A tyrosine on a β-strand lay at the heart of the site on the target, a DNA-binding protein from Clostridia. The starting design, an 84-residue minibinder, paired a strand with this one and set a helix alongside it. All structures and effects described here were computed, with each outcome judged from the predicted interface rather than measured.

Target sequence: MNYMKTGNTYILRIDRGEDIVKAVNDFCRLENITLGSLSGLGAVDSAKLGLYSIEKQEYIVNEFEGEYEITSLIGNITTKDSIPYIHMHMTISDITGAVMGGHLSEARVAVTCEIVIRTAEGTIEREPDPVIGINMMVFPESSL

Starting binder: MKIKQKQWYYSAKTQQFYDDVQRFLSDEDLAEEAIEKYADFVDENGSDDDIEFFRMGLEMLKDYRDYYSDEFLDLLDDYLDQFQ

The two are predicted to dock like this:
Amino acid sequence: MNYMKTGNTYILRIDRGEDIVKAVNDFCRLENITLGSLSGLGAVDSAKLGLYSIEKQEYIVNEFEGEYEITSLIGNITTKDSIPYIHMHMTISDITGAVMGGHLSEARVAVTCEIVIRTAEGTIEREPDPVIGINMMVFPESSL
Amino acid sequence: MKIKQKQWYYSAKTQQFYDDVQRFLSDEDLAEEAIEKYADFVDENGSDDDIEFFRMGLEMLKDYRDYYSDEFLDLLDDYLDQFQ
């Protein structure tokens, strides 16, 4: 992986054979990125993309192997227990142009993955929500 | 070109464990705490997919073995043996 920083912007290149989720998590810890947004594109040869069922409190995850374009990668960076927490969704397309996607659990880069991270000052923590069952952003009480 | 598609069904707690493992890869104490907390849940309540996803998280930590003590690596192997 290689990167450049300019102002509050990071430009990343994740290389063939590297995992996107792992690389972004490692990077955000290294640079202490605690609040921001992320977008990217590239190609993967393996991906796990899912959907959360509130009713069952379960993830339904599809595993894809083959050649895919990353048609969108979007996410945000917050914290949980003061450690960066990266939440990403991804869409991929196959050789026919069919598109599929979901919550990104893991994906291996096939050619390259190019990511822009925009940072902001401050923090937003996440906590497990006992009703919804996932880690949700927690905002301070309103001080309008 | 061959497109493989497999479906997994696992709990929110299993996803939380898998997320935490990826967040804690270089921090042995946090990773151990996450494993211990989740192992009790999966032992009592885990489906086959929960167990296999737990095992995949443990295997991911082993790819970072250079960050970990021998005691922690032994712990990972013990859990992998328990949850075959």

That tyrosine, target Y59, met binder Y10 and Q15. Each mutant was compared with the template, the best design up to that point, and its changes were discarded unless it replaced the template. Residues below belong to the binder unless assigned to the target.

The mutant Y9R/A12V/Y18F underperformed in silico. In the template, Y9 lay against target I60, A12 against target Y52, and Y18 hydrogen-bonded to target E106. Phenylalanine lacks the hydroxyl for that bond, a possible cost, but the mutant could not be placed reliably enough to check.

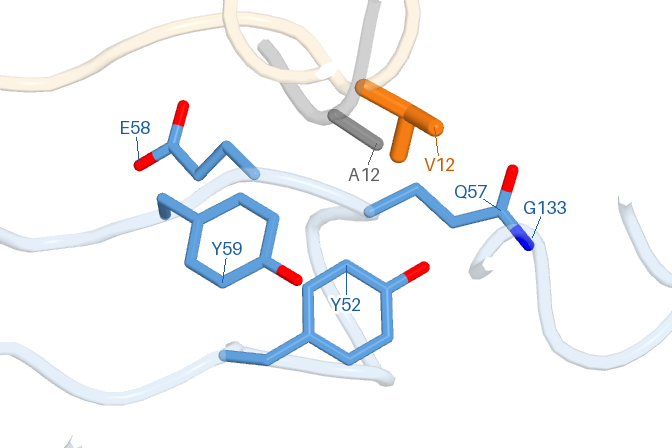
A12V is shown near target Y52, Q57 and Y59, with the old side chain gray, the new one orange and target residues blue. In every panel, a dashed line is a polar contact in that particular model; the text counts only contacts that most of the models share.

Predicted affinity increased with Q16N/L25M, which became the template. Loop residue L25 had only grazed target D26, whereas the longer, flexible methionine rested against target K22 and D26. Position 16 remained marginal. Elsewhere, D20 gained a salt bridge to target K80 and K4 lost its contacts with target E65. Better loop packing plausibly contributed.

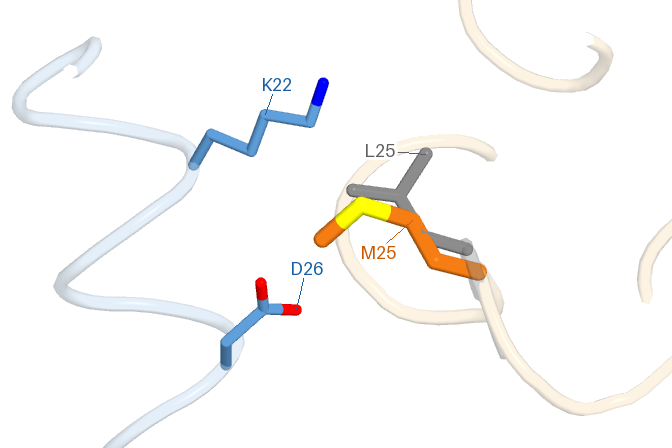
L25M is shown beside target K22 and D26.

Y18A/M25Y/F53R was predicted to impair binding severely. The changes removed the Y18 side chain that bonded to target E106, enlarged loop residue 25, and put a positive charge where F53, in the third helix, had touched target K48. Lost bonding or repulsion could have been responsible, although no dependable complex emerged.

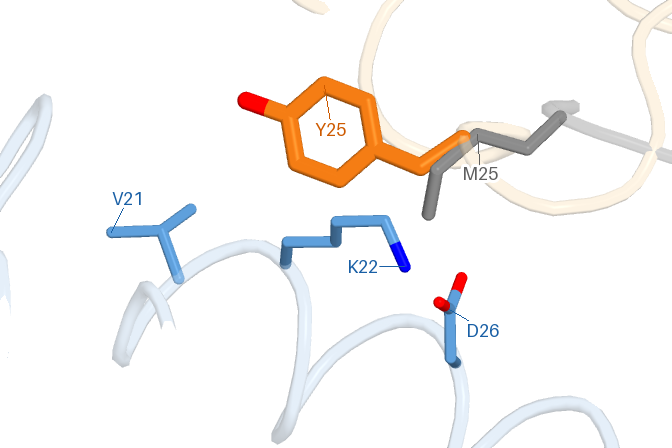
M25Y is shown with target V21, K22 and D26.

With Q5V/W8Y/M60F, predicted affinity decreased sharply. Strand residue W8 had covered target K48 and V61 and hydrogen-bonded to target E63, while Q5 and M60 made little or no contact. The mutant's placement was uncertain, leaving the cause unresolved.

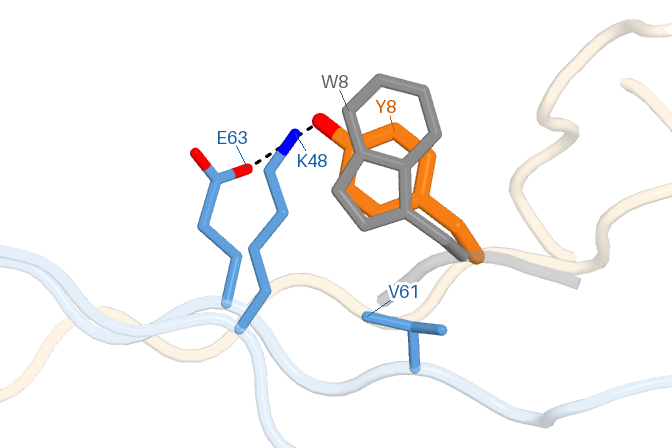
W8Y is shown with target K48, V61 and E63.

Q5N/R23L/M60L underperformed badly in silico and gave no trustworthy binding mode. From the first helix, R23 had hydrogen-bonded to the backbone of target K80, I83 and P84. Arginine suits exposed carbonyls, to which a leucine side chain can donate nothing, so R23L was the likeliest cause.

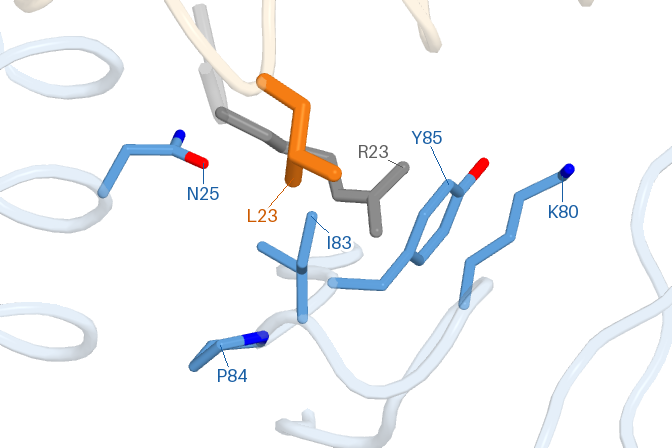
R23L is shown among target K80, I83, P84 and Y85.

The combination W8I/R23F/F53W was predicted to be very harmful. It removed the hydrogen-bonding side chains of W8 and R23 and enlarged the ring beside target K48. The new contacts could not be established, but the result fitted a need for more than bulk at position 23.

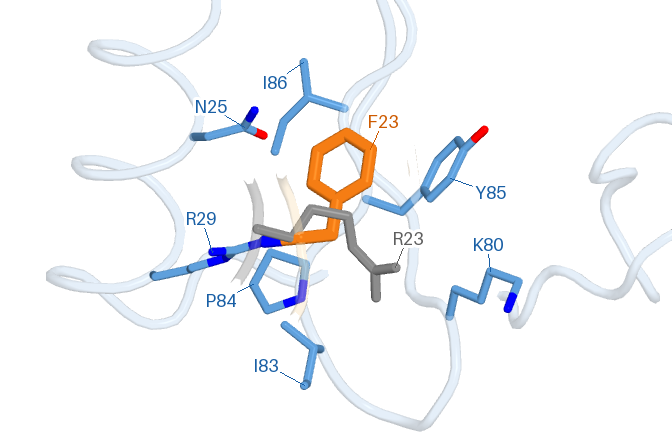
R23F is shown near target N25, K80, I83, P84 and Y85.

W8L/Y10V/N16Q outperformed the template in silico and replaced it. The smaller strand residues gave up side-chain contacts but kept their backbone bonds, L8 to target V61 and V10 to target Y59. The restored Q16 hydrogen-bonded to target N135, Y18 settled against target S105 and E106, and Q22 bonded to the backbone of target S105, although the D20 salt bridge and some R23 packing disappeared. A slimmer strand may have let the helix sit closer.

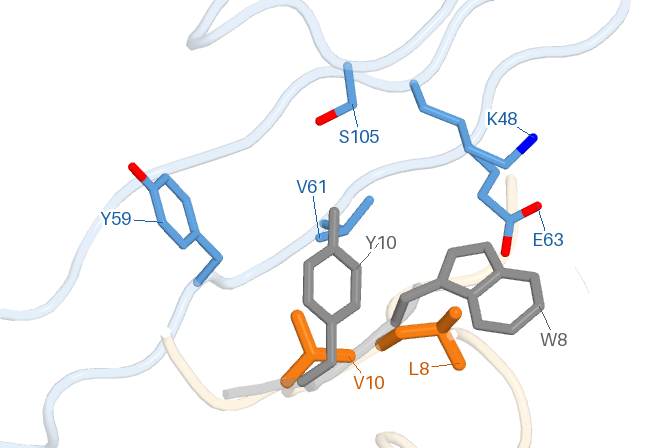
W8L and Y10V are shown along target Y59, V61 and E63.

Predicted affinity fell steeply for R23Q/F24L. R23 had bonded to the target backbone, and F24 had leaned on target I83. Glutamine can donate hydrogen bonds but lacks arginine's reach and charge, and leucine offers less surface than phenylalanine. Either could have mattered, as the mutant was not reliably positioned.

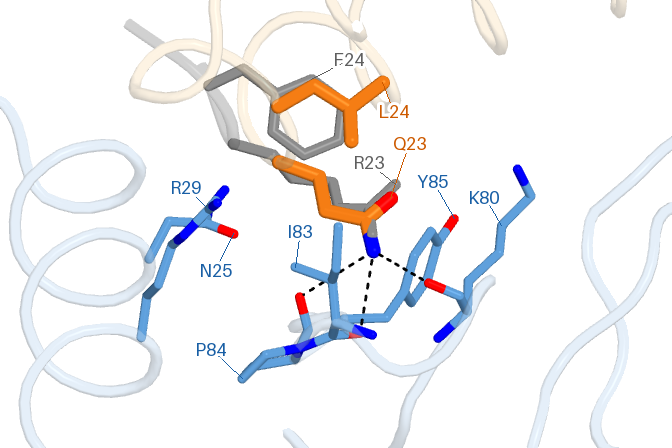
R23Q and F24L are shown with target K80, I83, P84 and Y85.

Y9R/Q16N/Y18M was predicted to impair binding. R9 kept contact with target I60 but approached the like charge of target K56, and N16 preserved the bond to target N135. M18 lost the tyrosine's packing against target K48, S105 and E106, along with its hydrogen bond. Contacts also shifted elsewhere, but the missing ring seemed the main liability.

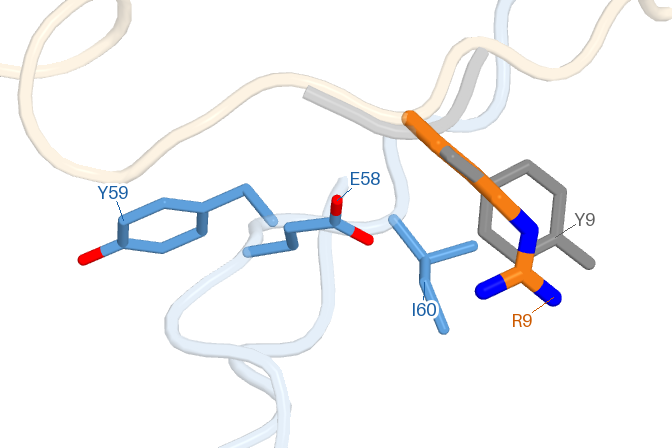
Y9R is shown beside target E58, Y59 and I60.

For S11A/K37E, the computed decrease in affinity was large. S11 had only brushed target Q57 and E58, and K37, in the second helix, lay near target K80, where a charge reversal might have been expected to help. No credible complex was obtained, and the old contacts did not explain the result.

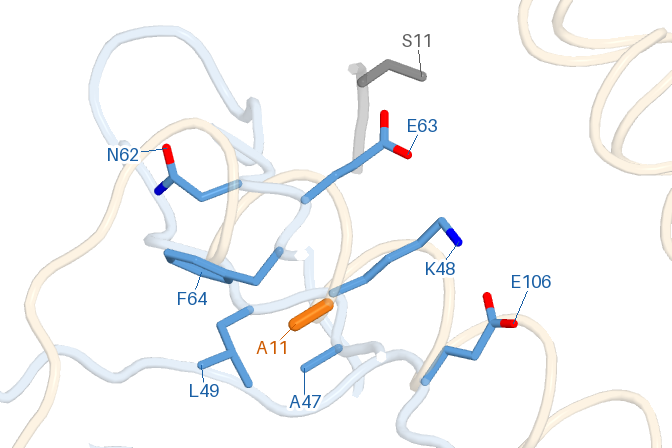
S11A is shown with the mutant overlaid on the template's pose and target K48, N62, E63 and F64 drawn.

Q7F/Q15L/R23L was predicted to be strongly harmful. Each change traded hydrogen bonding for nonpolar contact: F7 left target N62 for E58 and I60, L15 lost target S105 while touching target Y52, Y59 and I134, and L23 lay against target K80, I83 and Y85 without bonding to their backbone. The binder shifted, losing strand pairing at target V61 and E63 while gaining it at target E65. Added packing apparently could not replace the polar contacts that set its position.

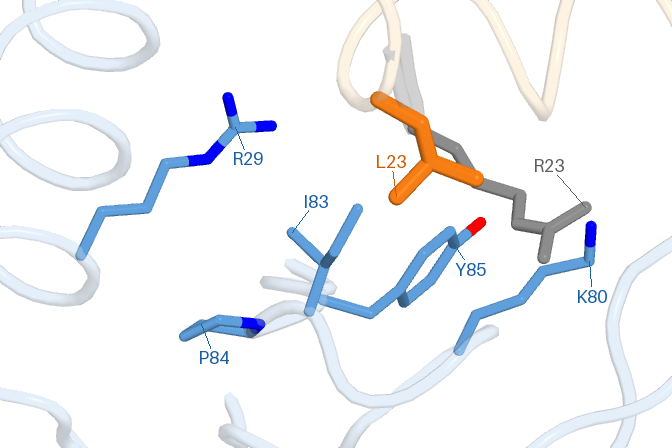
R23L is shown near target K80, I83 and Y85, with the old binder overlaid on the new pose.

Q16S/M56W underperformed by a wide margin in silico. The short serine lost the hydrogen bond to target N135, while W56, in the third helix, kept contact with target E63 and extended to target K48. Meanwhile F53 lost its packing on that lysine and Y18 its packing on target E106, suggesting that the bulky indole displaced useful neighbours.

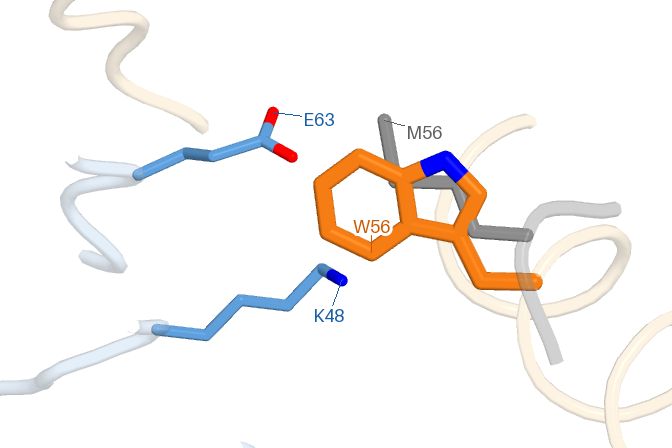
M56W is shown with target K48 and E63.

Q5I/V10Y greatly decreased predicted affinity and left the binding mode undefined. Q5 had rested on target F64, and V10 had paired with target Y59. Earlier templates had accommodated Y10, so either the fault lay with I5 or the ring no longer suited its altered surroundings.

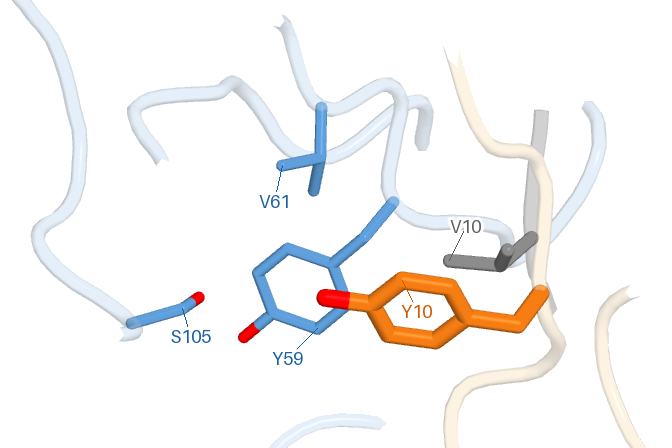
V10Y is shown near target Y59, V61 and S105.

Y9R/Q16F/D63R was predicted to improve binding, and all three changes were carried forward. R9 still lay against target I60 and near target K56, but now formed a salt bridge with target E58. F16 exchanged the bond to target N135 for hydrophobic contact with target I134. In the third helix, R63 paired with target E106, where aspartate had made no lasting contact. Y9R had also appeared in losing mutants, so the outcome probably depended on its companions, including an intact Y18.

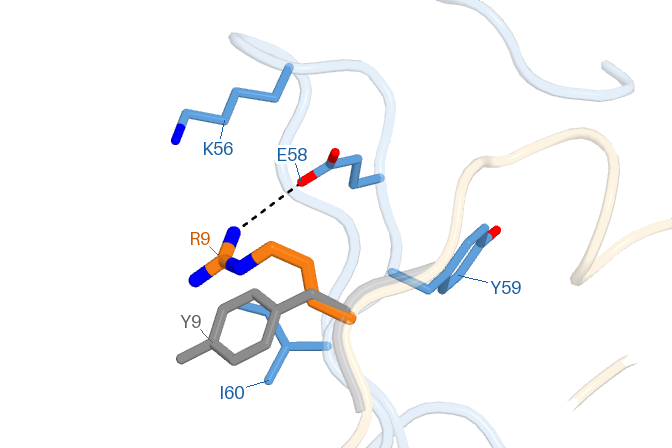
Y9R is shown with target K56, E58 and I60.

A12V/D27Q/M60A was predicted to be helpful and gave the new template. At the start of the first helix, V12 kept the backbone bond to target Q57 and added packing against target Y52, Q57 and Y59. Loop residue Q27 replaced a salt bridge to target R29 with simple contact, and position 60 stayed peripheral. Q22 moved its hydrogen bond from target S105 to E106. Valine filling space beside the aromatic rings was a plausible source of the gain, though A12V had not rescued the first mutant.

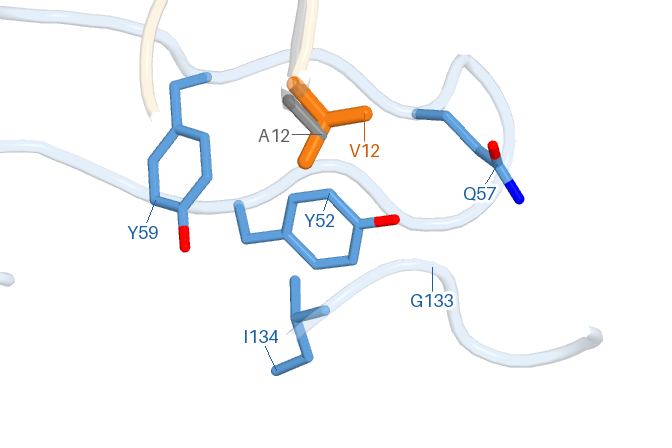
A12V is shown among target Y52, Q57, Y59 and I134.

A large drop in predicted affinity followed R9Y/Q15V/Q22R. The changes removed the charge that paired with target E58, the amide that bonded to target S105, and the glutamine lying between target V21 and E106. No reliable arrangement was found, but Y9 had been tolerated before, which pointed toward the helix changes.

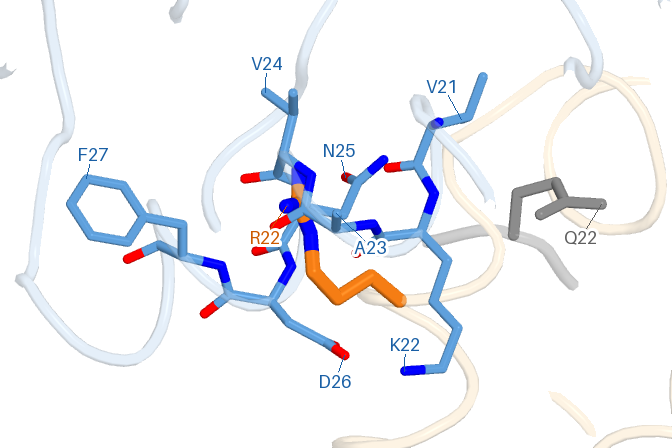
Q22R is shown near target V21, K22 and N25, with the mutant overlaid on the template's pose.

R9E/V12I/Q15R was predicted to impair binding heavily. E9 put a negative charge where arginine had paired with target E58, while I12 and R15 added bulk at positions facing target Y59. Repulsion and crowding were reasonable inferences, but the mutant's own contacts remained unknown.

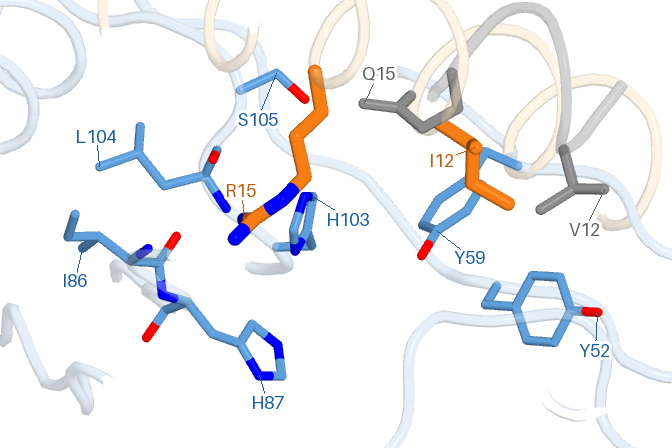
V12I and Q15R are shown near target Y52, Y59 and S105, with the mutant overlaid on the template's pose.

The best design overall was the template produced by A12V/D27Q/M60A. It far outperformed the starting binder in silico, had a confidently predicted interface, and carried W8L, Y9R, Y10V, A12V, Q16F, L25M, D27Q, M60A and D63R.

Final binder: MKIKQKQLRVSVKTQFFYDDVQRFMSQEDLAEEAIEKYADFVDENGSDDDIEFFRMGLEALKRYRDYYSDEFLDLLDDYLDQFQ

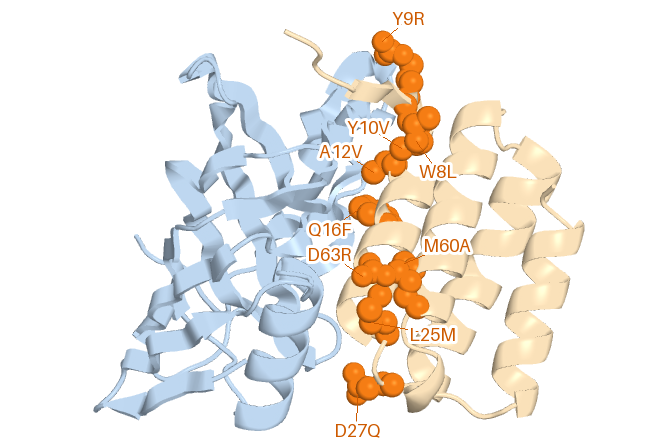
The final complex is shown with the target pale blue, the binder pale orange and side chains that differ from the start as orange spheres.

Because changes were always made in groups, preferences at single positions remained inferences. The predictions favored a binder whose backbone at positions 6, 8, 10 and 12 paired with target E63, V61, Y59 and Q57. Modest aliphatic side chains suited 8, 10 and 12, with arginine at 9 facing target E58. On the first helix, they favored Q15 for target Y59 and S105, Y18 and Q22 for target E106, and above all R23 for the backbone of target K80, I83 and P84. Hydrophobic support came from F16 on target I134, F24 on target I83, M25 on target K22, and F53 on target K48 and V61. The R63 salt bridge did not persist in the final model, so its value was less certain. The predictions argued against replacing Q5, Q15, Y18, R23 or F53, since every mutant that did so lost ground, and against adding bulk near target K48 or trading the helix's hydrogen bonds at 15, 18 and 23 for nonpolar surface.